Q: The target is a SirA family protein from Pasteurellaceae.

Target sequence: MPVLDLRRYHCPIPLLMTKDALEKLAKGHYLEIQFGNTSAVKDFEVLCKEMGYRIISCKKLTALNGQIEYEMKISN

Starting minibinder: SAEIAFLAKAFEERAAVAPTLKTPKLQRRVVQKHADRFAEHFGLDPNDGPDRRKIESAKRMLRPLLKIILLRLAAQ

Predicted starting complex, target first:
């Protein structure tokens, strides 16, 4: 399962990188994305709805520095 | 990538003028306009099968970006 670290990027770069990775992903396979407070969960929800991808899970995590981060798994 | 950077710039331009996009018809025109600019910038021929597929892929990304902009404005 490929993992895409989007924590260092601001909108719209994380969305475009996610789309690019999903287009390269074989059907029925999963992509994991990791993003922080520079991205919004809602934006990825809209992207997946519009592009026809399915969000499998989204975990809210606390990083070692105390910042809130997310791990989201998306099916192509 | 150069395609990602170009589409990111299109997103920024649309965020600046999103309040003027009041109808689905105007929204579709904007998506088509930026798809045409994408094709011109990268030297893509819309009558060539592979190039047409790249242009259609760019349109598929531009639509959810525009929707994200509009949803952000509605939430303000």
């Amino acid at each position: 399962m490929p993992v895409l670290d989007l924590r260092r990027y601001h909108c719209p770069i994380p969305l475009l990188m996610t789309k690019d990775a999903l287009e390269k992903l074989a059907k029925g396979h999963y992509l994991e994305i990791q993003f922080g407070n520079t991205s919004a969960v809602k934006d990825f929800e809209v992207l997946c709805k519009e592009m026809g991808y399915r969000i499998i899970s989204c975990k809210k995590l606390t990083a070692l520095n105390g910042q809130i981060e997310y791990e989201m798994k998306i099916s192509n | 990538s150069a395609e990602i950077a170009f589409l990111a710039k299109a997103f920024e331009e649309r965020a600046a003028v999103a309040p003027t996009l009041k109808t689905p018809k105007l929204q579709r025109r904007v998506v088509q306009k930026h798809a045409d600019r994408f094709a011109e910038h990268f030297g893509l021929d819309p009558n060539d099968g592979p190039d047409r597929r790249k242009i259609e892929s760019a349109k598929r990304m531009l639509r959810p970006l525009l929707k994200i902009i509009l949803l952000r404005l509605a939430a303000q």

A: Every structure and outcome here is a computed prediction, with no affinity measurement behind it.

Q: What does Pro64Ile do in the binder's third helix?

A: It scores far above the starting design and becomes the current lead. The start has no reliably predicted binding arrangement, whereas Ile64 rests against the target's Leu47, Glu50 and Met51. Proline cannot donate a backbone hydrogen bond, so replacing it probably steadies the helix.

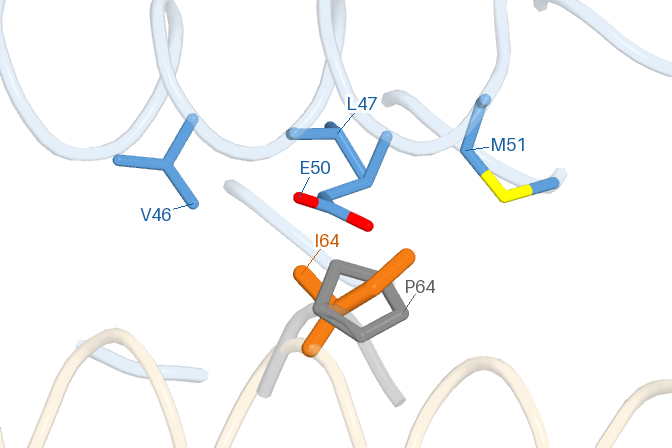
Pro64Ile, with the old side chain gray, the new one orange, and target Val46, Leu47, Glu50 and Met51 blue. Throughout, dashed lines are the polar contacts of just the one model drawn; only those that persist from model to model count as bonds in the text.

Q: And Leu7Val with Arg72Leu?

A: This mutant scores far below the current lead. Leu7, in helix 1, lies against target Leu16, and Arg72, in helix 3, forms a salt bridge with target Asp43. With both replaced, the binder can no longer be placed reliably, and either mutation could be responsible.

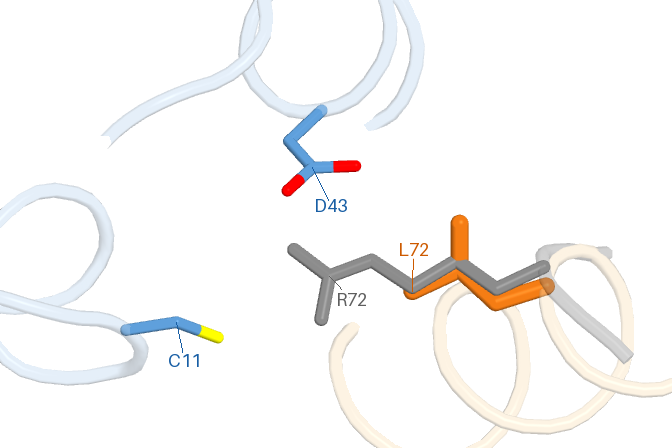
Arg72Leu, with target Cys11 and Asp43.

Q: What about Ala8Asp plus Arg72Ala?

A: The pair scores far below the current lead. In helix 1, Asp8 keeps alanine's contact with target Pro12 and adds Ile13, while Ala72 loses the bridge to target Asp43. Both the missing charge pair and a carboxylate beside nonpolar residues could be costly.

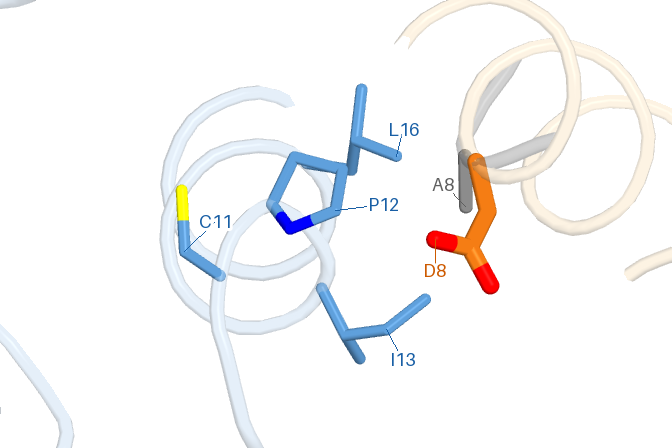
Ala8Asp, with target Pro12, Ile13 and Leu16.

Q: How does Arg60Leu fare in helix 3?

A: It scores about level with the current lead and is not kept. Arg60 hydrogen-bonds to the backbone of target Glu50 and leans on Met51; leucine only grazes Met51, while binder Leu65 gains contact with target Pro12. The arginine seems dispensable.

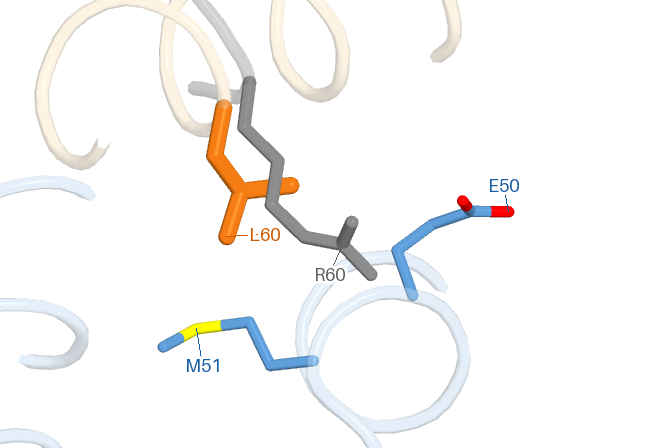
Arg60Leu, with target Glu50 and Met51.

Q: And Ala35Leu, in helix 2?

A: That scores below the current lead. Neither side chain makes a lasting target contact, and although binder Leu65 again meets target Pro12, the contacts do not explain the drop.

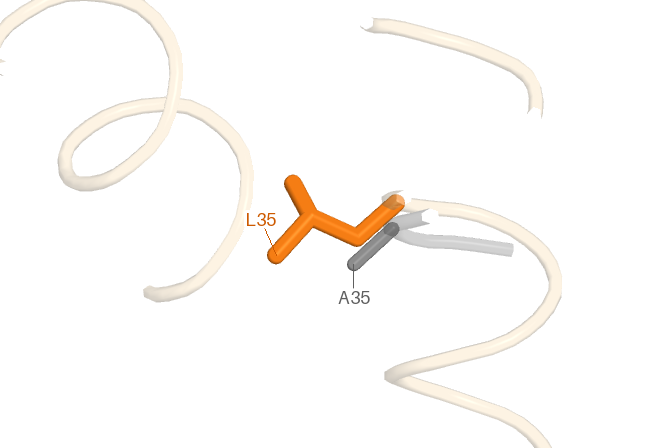
Ala35Leu, with no target residue near enough to draw.

Q: What happens with Ala8Ile and Phe11Tyr, both in helix 1?

A: Together they score below the current lead. Ile8 reaches beyond target Pro12 to Ile13 and Leu16, and Tyr11 covers target Cys11 and Pro12 as phenylalanine does. However, binder Ile4 loses target Met17, and binder Ser57 loses its hydrogen bond to target Glu23. The added bulk may shift how the binder sits.

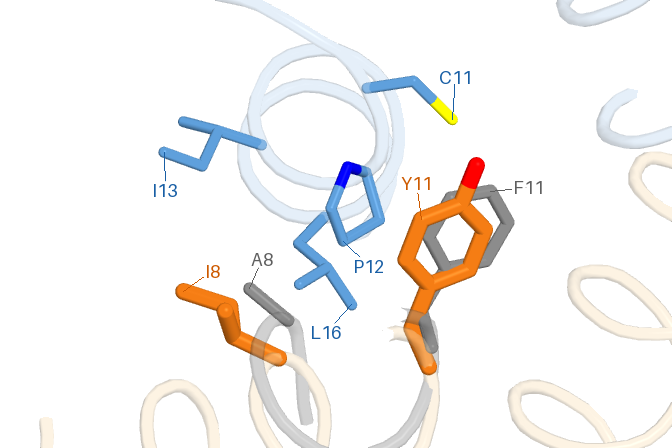
Ala8Ile and Phe11Tyr, with target Cys11, Pro12, Ile13 and Leu16.

Q: How about Phe42Leu with Arg60Gln?

A: This mutant scores above the current lead, so both mutations carry forward. Position 42, in helix 2, has no stable target contact either way. Gln60 trades arginine's contacts with target Glu50 and Met51 for packing and a hydrogen bond with Lys19. Binder Ser57 adds a backbone hydrogen bond to that lysine, while binder Ile4 loses target Met17. The polar contacts may help, but neither mutation is tested alone.

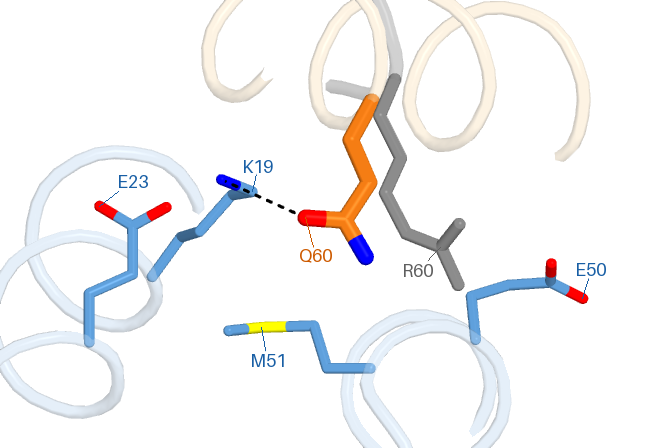
Arg60Gln, with target Lys19, Glu23, Glu50 and Met51.

Q: What do Leu65Met and Arg72Gln do in helix 3?

A: They score below the current lead. Leu65 skims target Pro12, Leu15 and Leu16, whereas Met65 settles onto Leu16. Gln72 reduces the salt bridge with target Asp43 to a hydrogen bond, and binder Gln60 loses its bond to target Lys19. A neutral amide probably replaces the positive charge only partly.

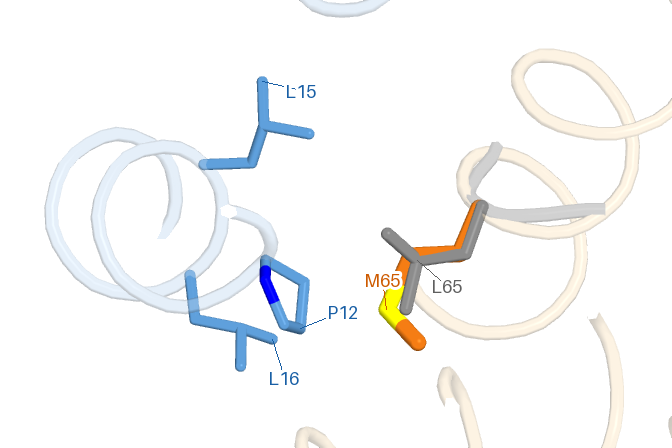
Leu65Met, with target Pro12, Leu15 and Leu16.

Q: And Arg72Tyr?

A: It scores far below the current lead. Tyrosine finds no lasting partner, so the bridge to target Asp43 disappears, as does binder Gln60's hydrogen bond to target Lys19. As a single mutation, this is the clearest sign that arginine matters here, probably through its charge.

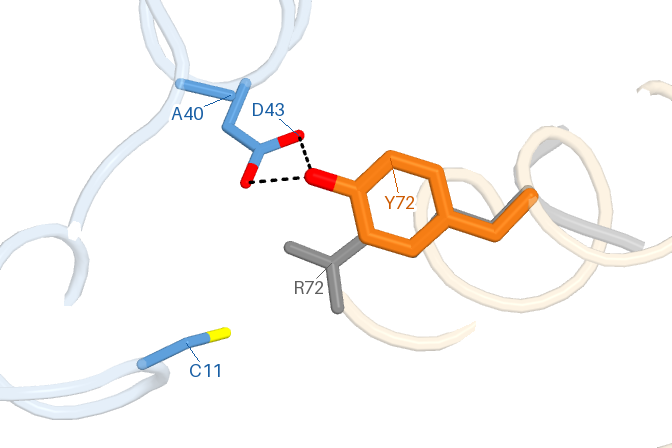
Arg72Tyr, with target Cys11, Ala40 and Asp43.

Q: What comes of Ala8His with Phe11Val?

A: The combination scores far below the current lead. His8 contacts target Pro12 as alanine does, while Val11 keeps Pro12 but loses target Cys11. Binder Leu65 picks up target Leu15. Valine may be too short to replace the aromatic ring, though histidine could share the blame.

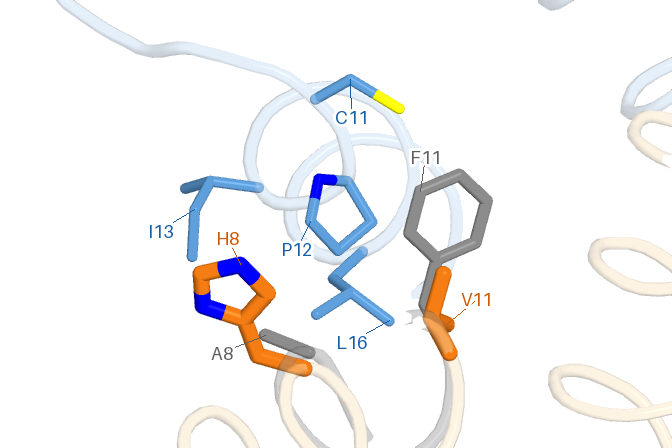
Ala8His and Phe11Val, with target Cys11, Pro12, Ile13 and Leu16.

Q: What about the reversal, Ile64Pro?

A: Restoring proline scores far below the current lead. Pro64 keeps isoleucine's contacts with target Leu47 and Glu50 and even adds Met51, but binder Gln60 leaves target Lys19. That suggests trouble in the helix backbone more than a lack of local packing.

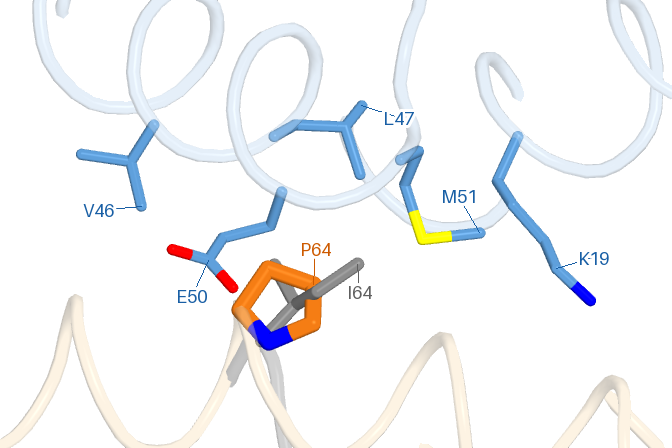
Ile64Pro, with target Lys19, Leu47, Glu50 and Met51.

Q: How do Met61Tyr and Lys67Asn fare in helix 3?

A: They score far below the current lead. Tyr61 retains methionine's contacts with target Leu15, Leu16 and Lys19, loses Leu47, and hydrogen-bonds to the backbone of Pro12. Lys67 lies along target Val46 and forms a salt bridge with Glu50, whereas the shorter, neutral Asn67 hardly reaches either. Binder Arg63 bridges to Glu50 instead, apparently without making up for the lost lysine, the bulky ring, or both.

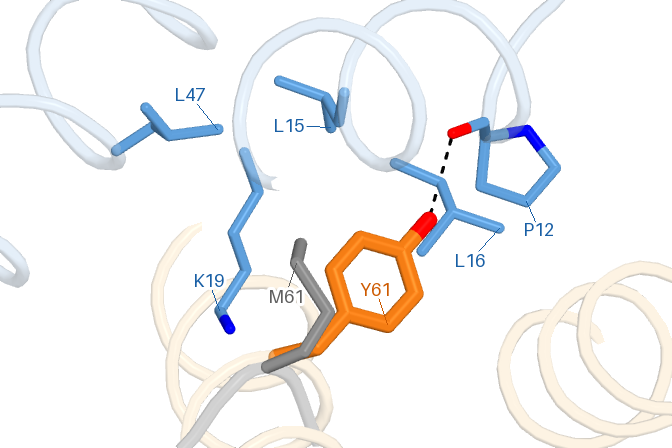
Met61Tyr, with target Pro12, Leu15, Leu16, Lys19 and Leu47.

Q: And Ile4Leu with Ser57Glu?

A: This mutant scores far below the current lead. Position 4, in helix 1, contacts target Leu16 either way. In helix 3, Ser57's hydrogen bonds to target Lys19 and Glu23 give way to a negative charge near Glu23, and binder Gln60 leaves Lys19. Repulsion is a plausible cause, though not an isolated one.

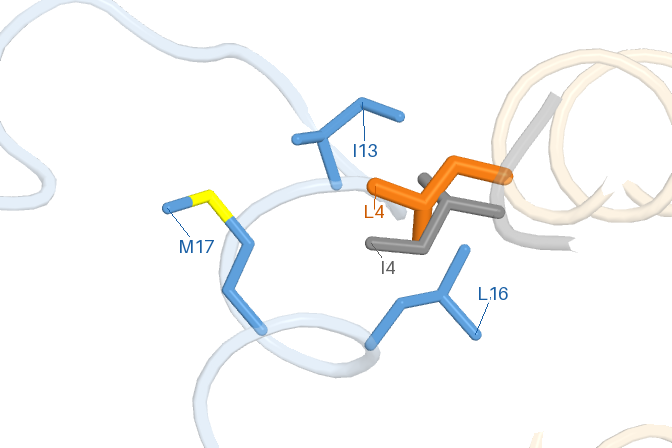
Ile4Leu, with target Ile13, Leu16 and Met17.

Q: What happens with Arg14Met and Ile64Thr?

A: The pair scores above the current lead, and both are kept. Position 14, in helix 1, has no persistent target contact before or after. Thr64 holds isoleucine's contacts with target Leu47 and Glu50 and adds Val46. Binder Gln60 moves from target Lys19 to Met51, and binder Ser57 loses its backbone bond to Lys19. Small, partly polar threonine may suit this mixed surface, but Met14 could also contribute.

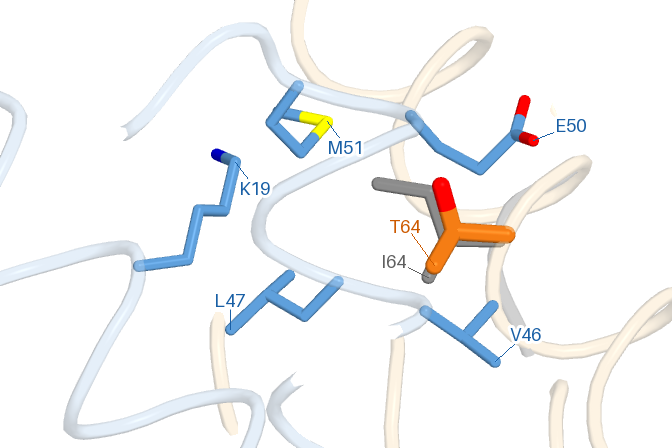
Ile64Thr, with target Val46, Leu47 and Glu50.

Q: What does Ala8Gly do?

A: It scores about the same as the current lead, which stays. Alanine only brushes target Pro12, Ile13 and Leu16, and glycine still brushes Pro12 and Leu16, so the methyl group seems to add little.

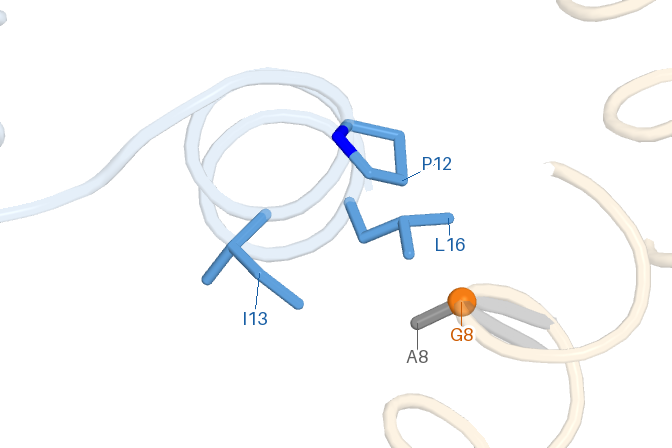
Ala8Gly, with target Pro12, Ile13 and Leu16.

Q: And Ser57Ala?

A: This scores on a par with the current lead and is not adopted. Alanine gives up the hydrogen bonds to target Lys19 and Glu23, leaving a faint touch on Glu23. Those bonds may be worth little because water can replace them.

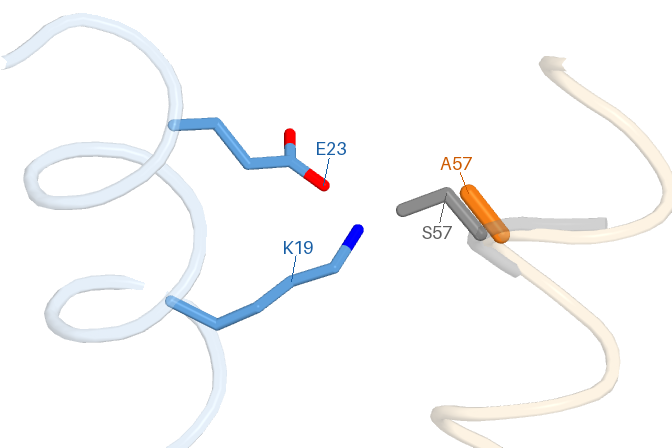
Ser57Ala, with target Lys19 and Glu23.

Q: How about Leu65Phe?

A: The mutant scores about even, leaving the current lead in place. Phenylalanine presses against target Pro12, Leu15 and Leu16, which leucine only skims, yet the fuller contact brings no clear gain in predicted binding.

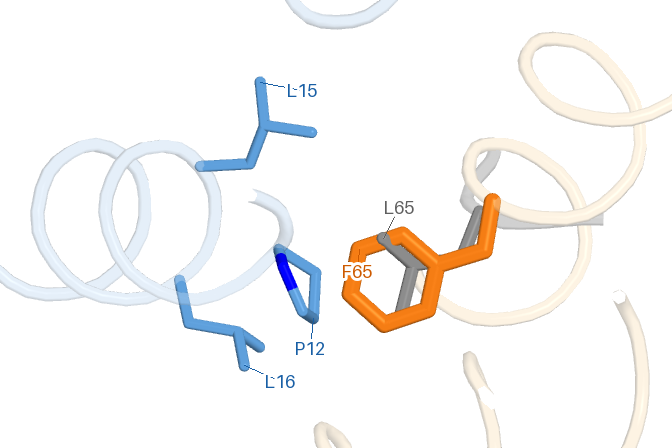
Leu65Phe, with target Pro12, Leu15 and Leu16.

Q: What about Ala8Val with Met61Ala?

A: They score roughly level with the current lead and are not kept. Val8 firms up the contact with target Pro12, while Ala61 keeps target Lys19 but loses Leu15, Leu16 and Leu47. Binder Ser57 and Gln60 gain hydrogen bonds to Lys19, and binder Thr64 and Lys67 lose packing against target Glu50. The gains may offset the losses.

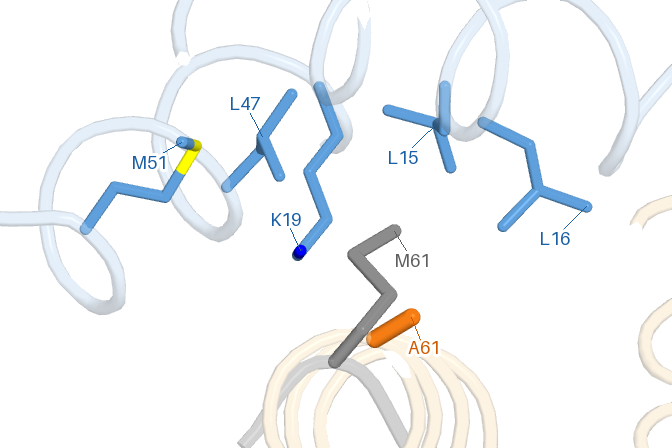
Met61Ala, with target Leu15, Leu16, Lys19 and Leu47.

Q: And Ser57Trp with Leu65Met?

A: That mutant scores far below the current lead. Trp57 swaps serine's hydrogen bonds for packing against target Lys19, Asp20 and Glu23, and Met65 sits more firmly than leucine on target Pro12 and Leu16. Binder Ile68 gains target Leu15, while binder Thr64 loses target Glu50. A large ring may suit that charged patch poorly, though Met65 also appears in an earlier losing pair.

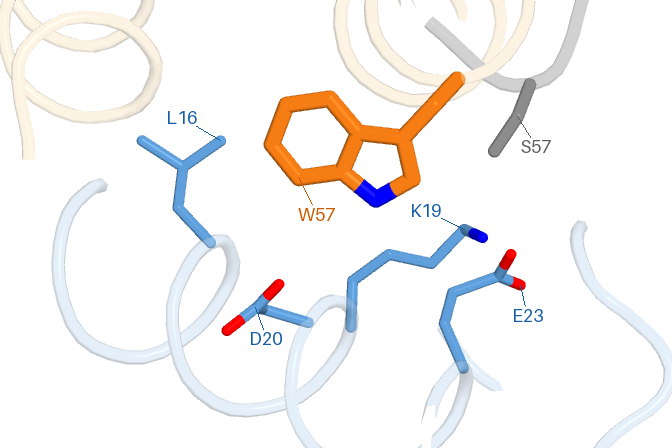
Ser57Trp, with target Lys19, Asp20 and Glu23.

Q: Which design comes out best overall?

A: The one carrying Arg14Met, Phe42Leu, Arg60Gln and Pro64Thr, which scores far above the start and has a confidently predicted interface.

Its sequence: SAEIAFLAKAFEEMAAVAPTLKTPKLQRRVVQKHADRFAEHLGLDPNDGPDRRKIESAKQMLRTLLKIILLRLAAQ

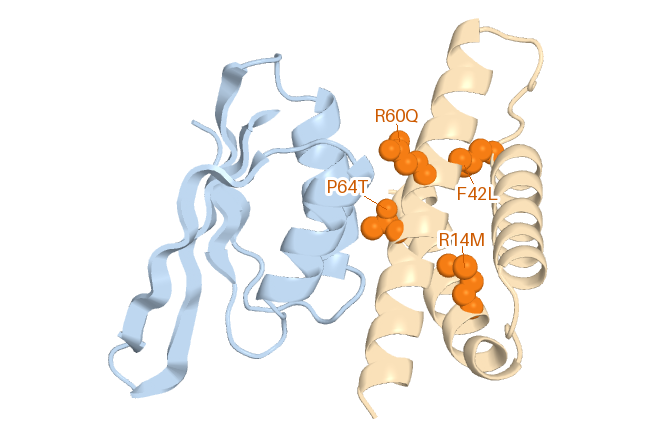
The final complex, with the target pale blue, the binder pale orange, and side chains that differ from the start as orange spheres.

Q: What does this target want from a binder?

A: The predictions favor nonpolar packing flanked by complementary charges. From helix 1, Ile4 and Leu7 cover target Leu16, and aromatic Phe11 covers target Cys11 and Pro12. From helix 3, Met61, Thr64 and Ile68 together cover target Leu15, Val46 and Leu47, although alanine at 61 is tolerated alongside Val8. Gln60 meets target Glu50 and Met51. The binder's positive Arg72 and Lys67 pair with target Asp43 and Glu50 respectively, with the stronger evidence for Arg72.

They also favor threonine or isoleucine at binder position 64 and small side chains at 8 and 57. They disfavor proline at 64 and losing Arg72 and, less certainly because the mutations come in pairs, an acidic or bulky residue at 57 or shorter side chains at 7, 11 and 67.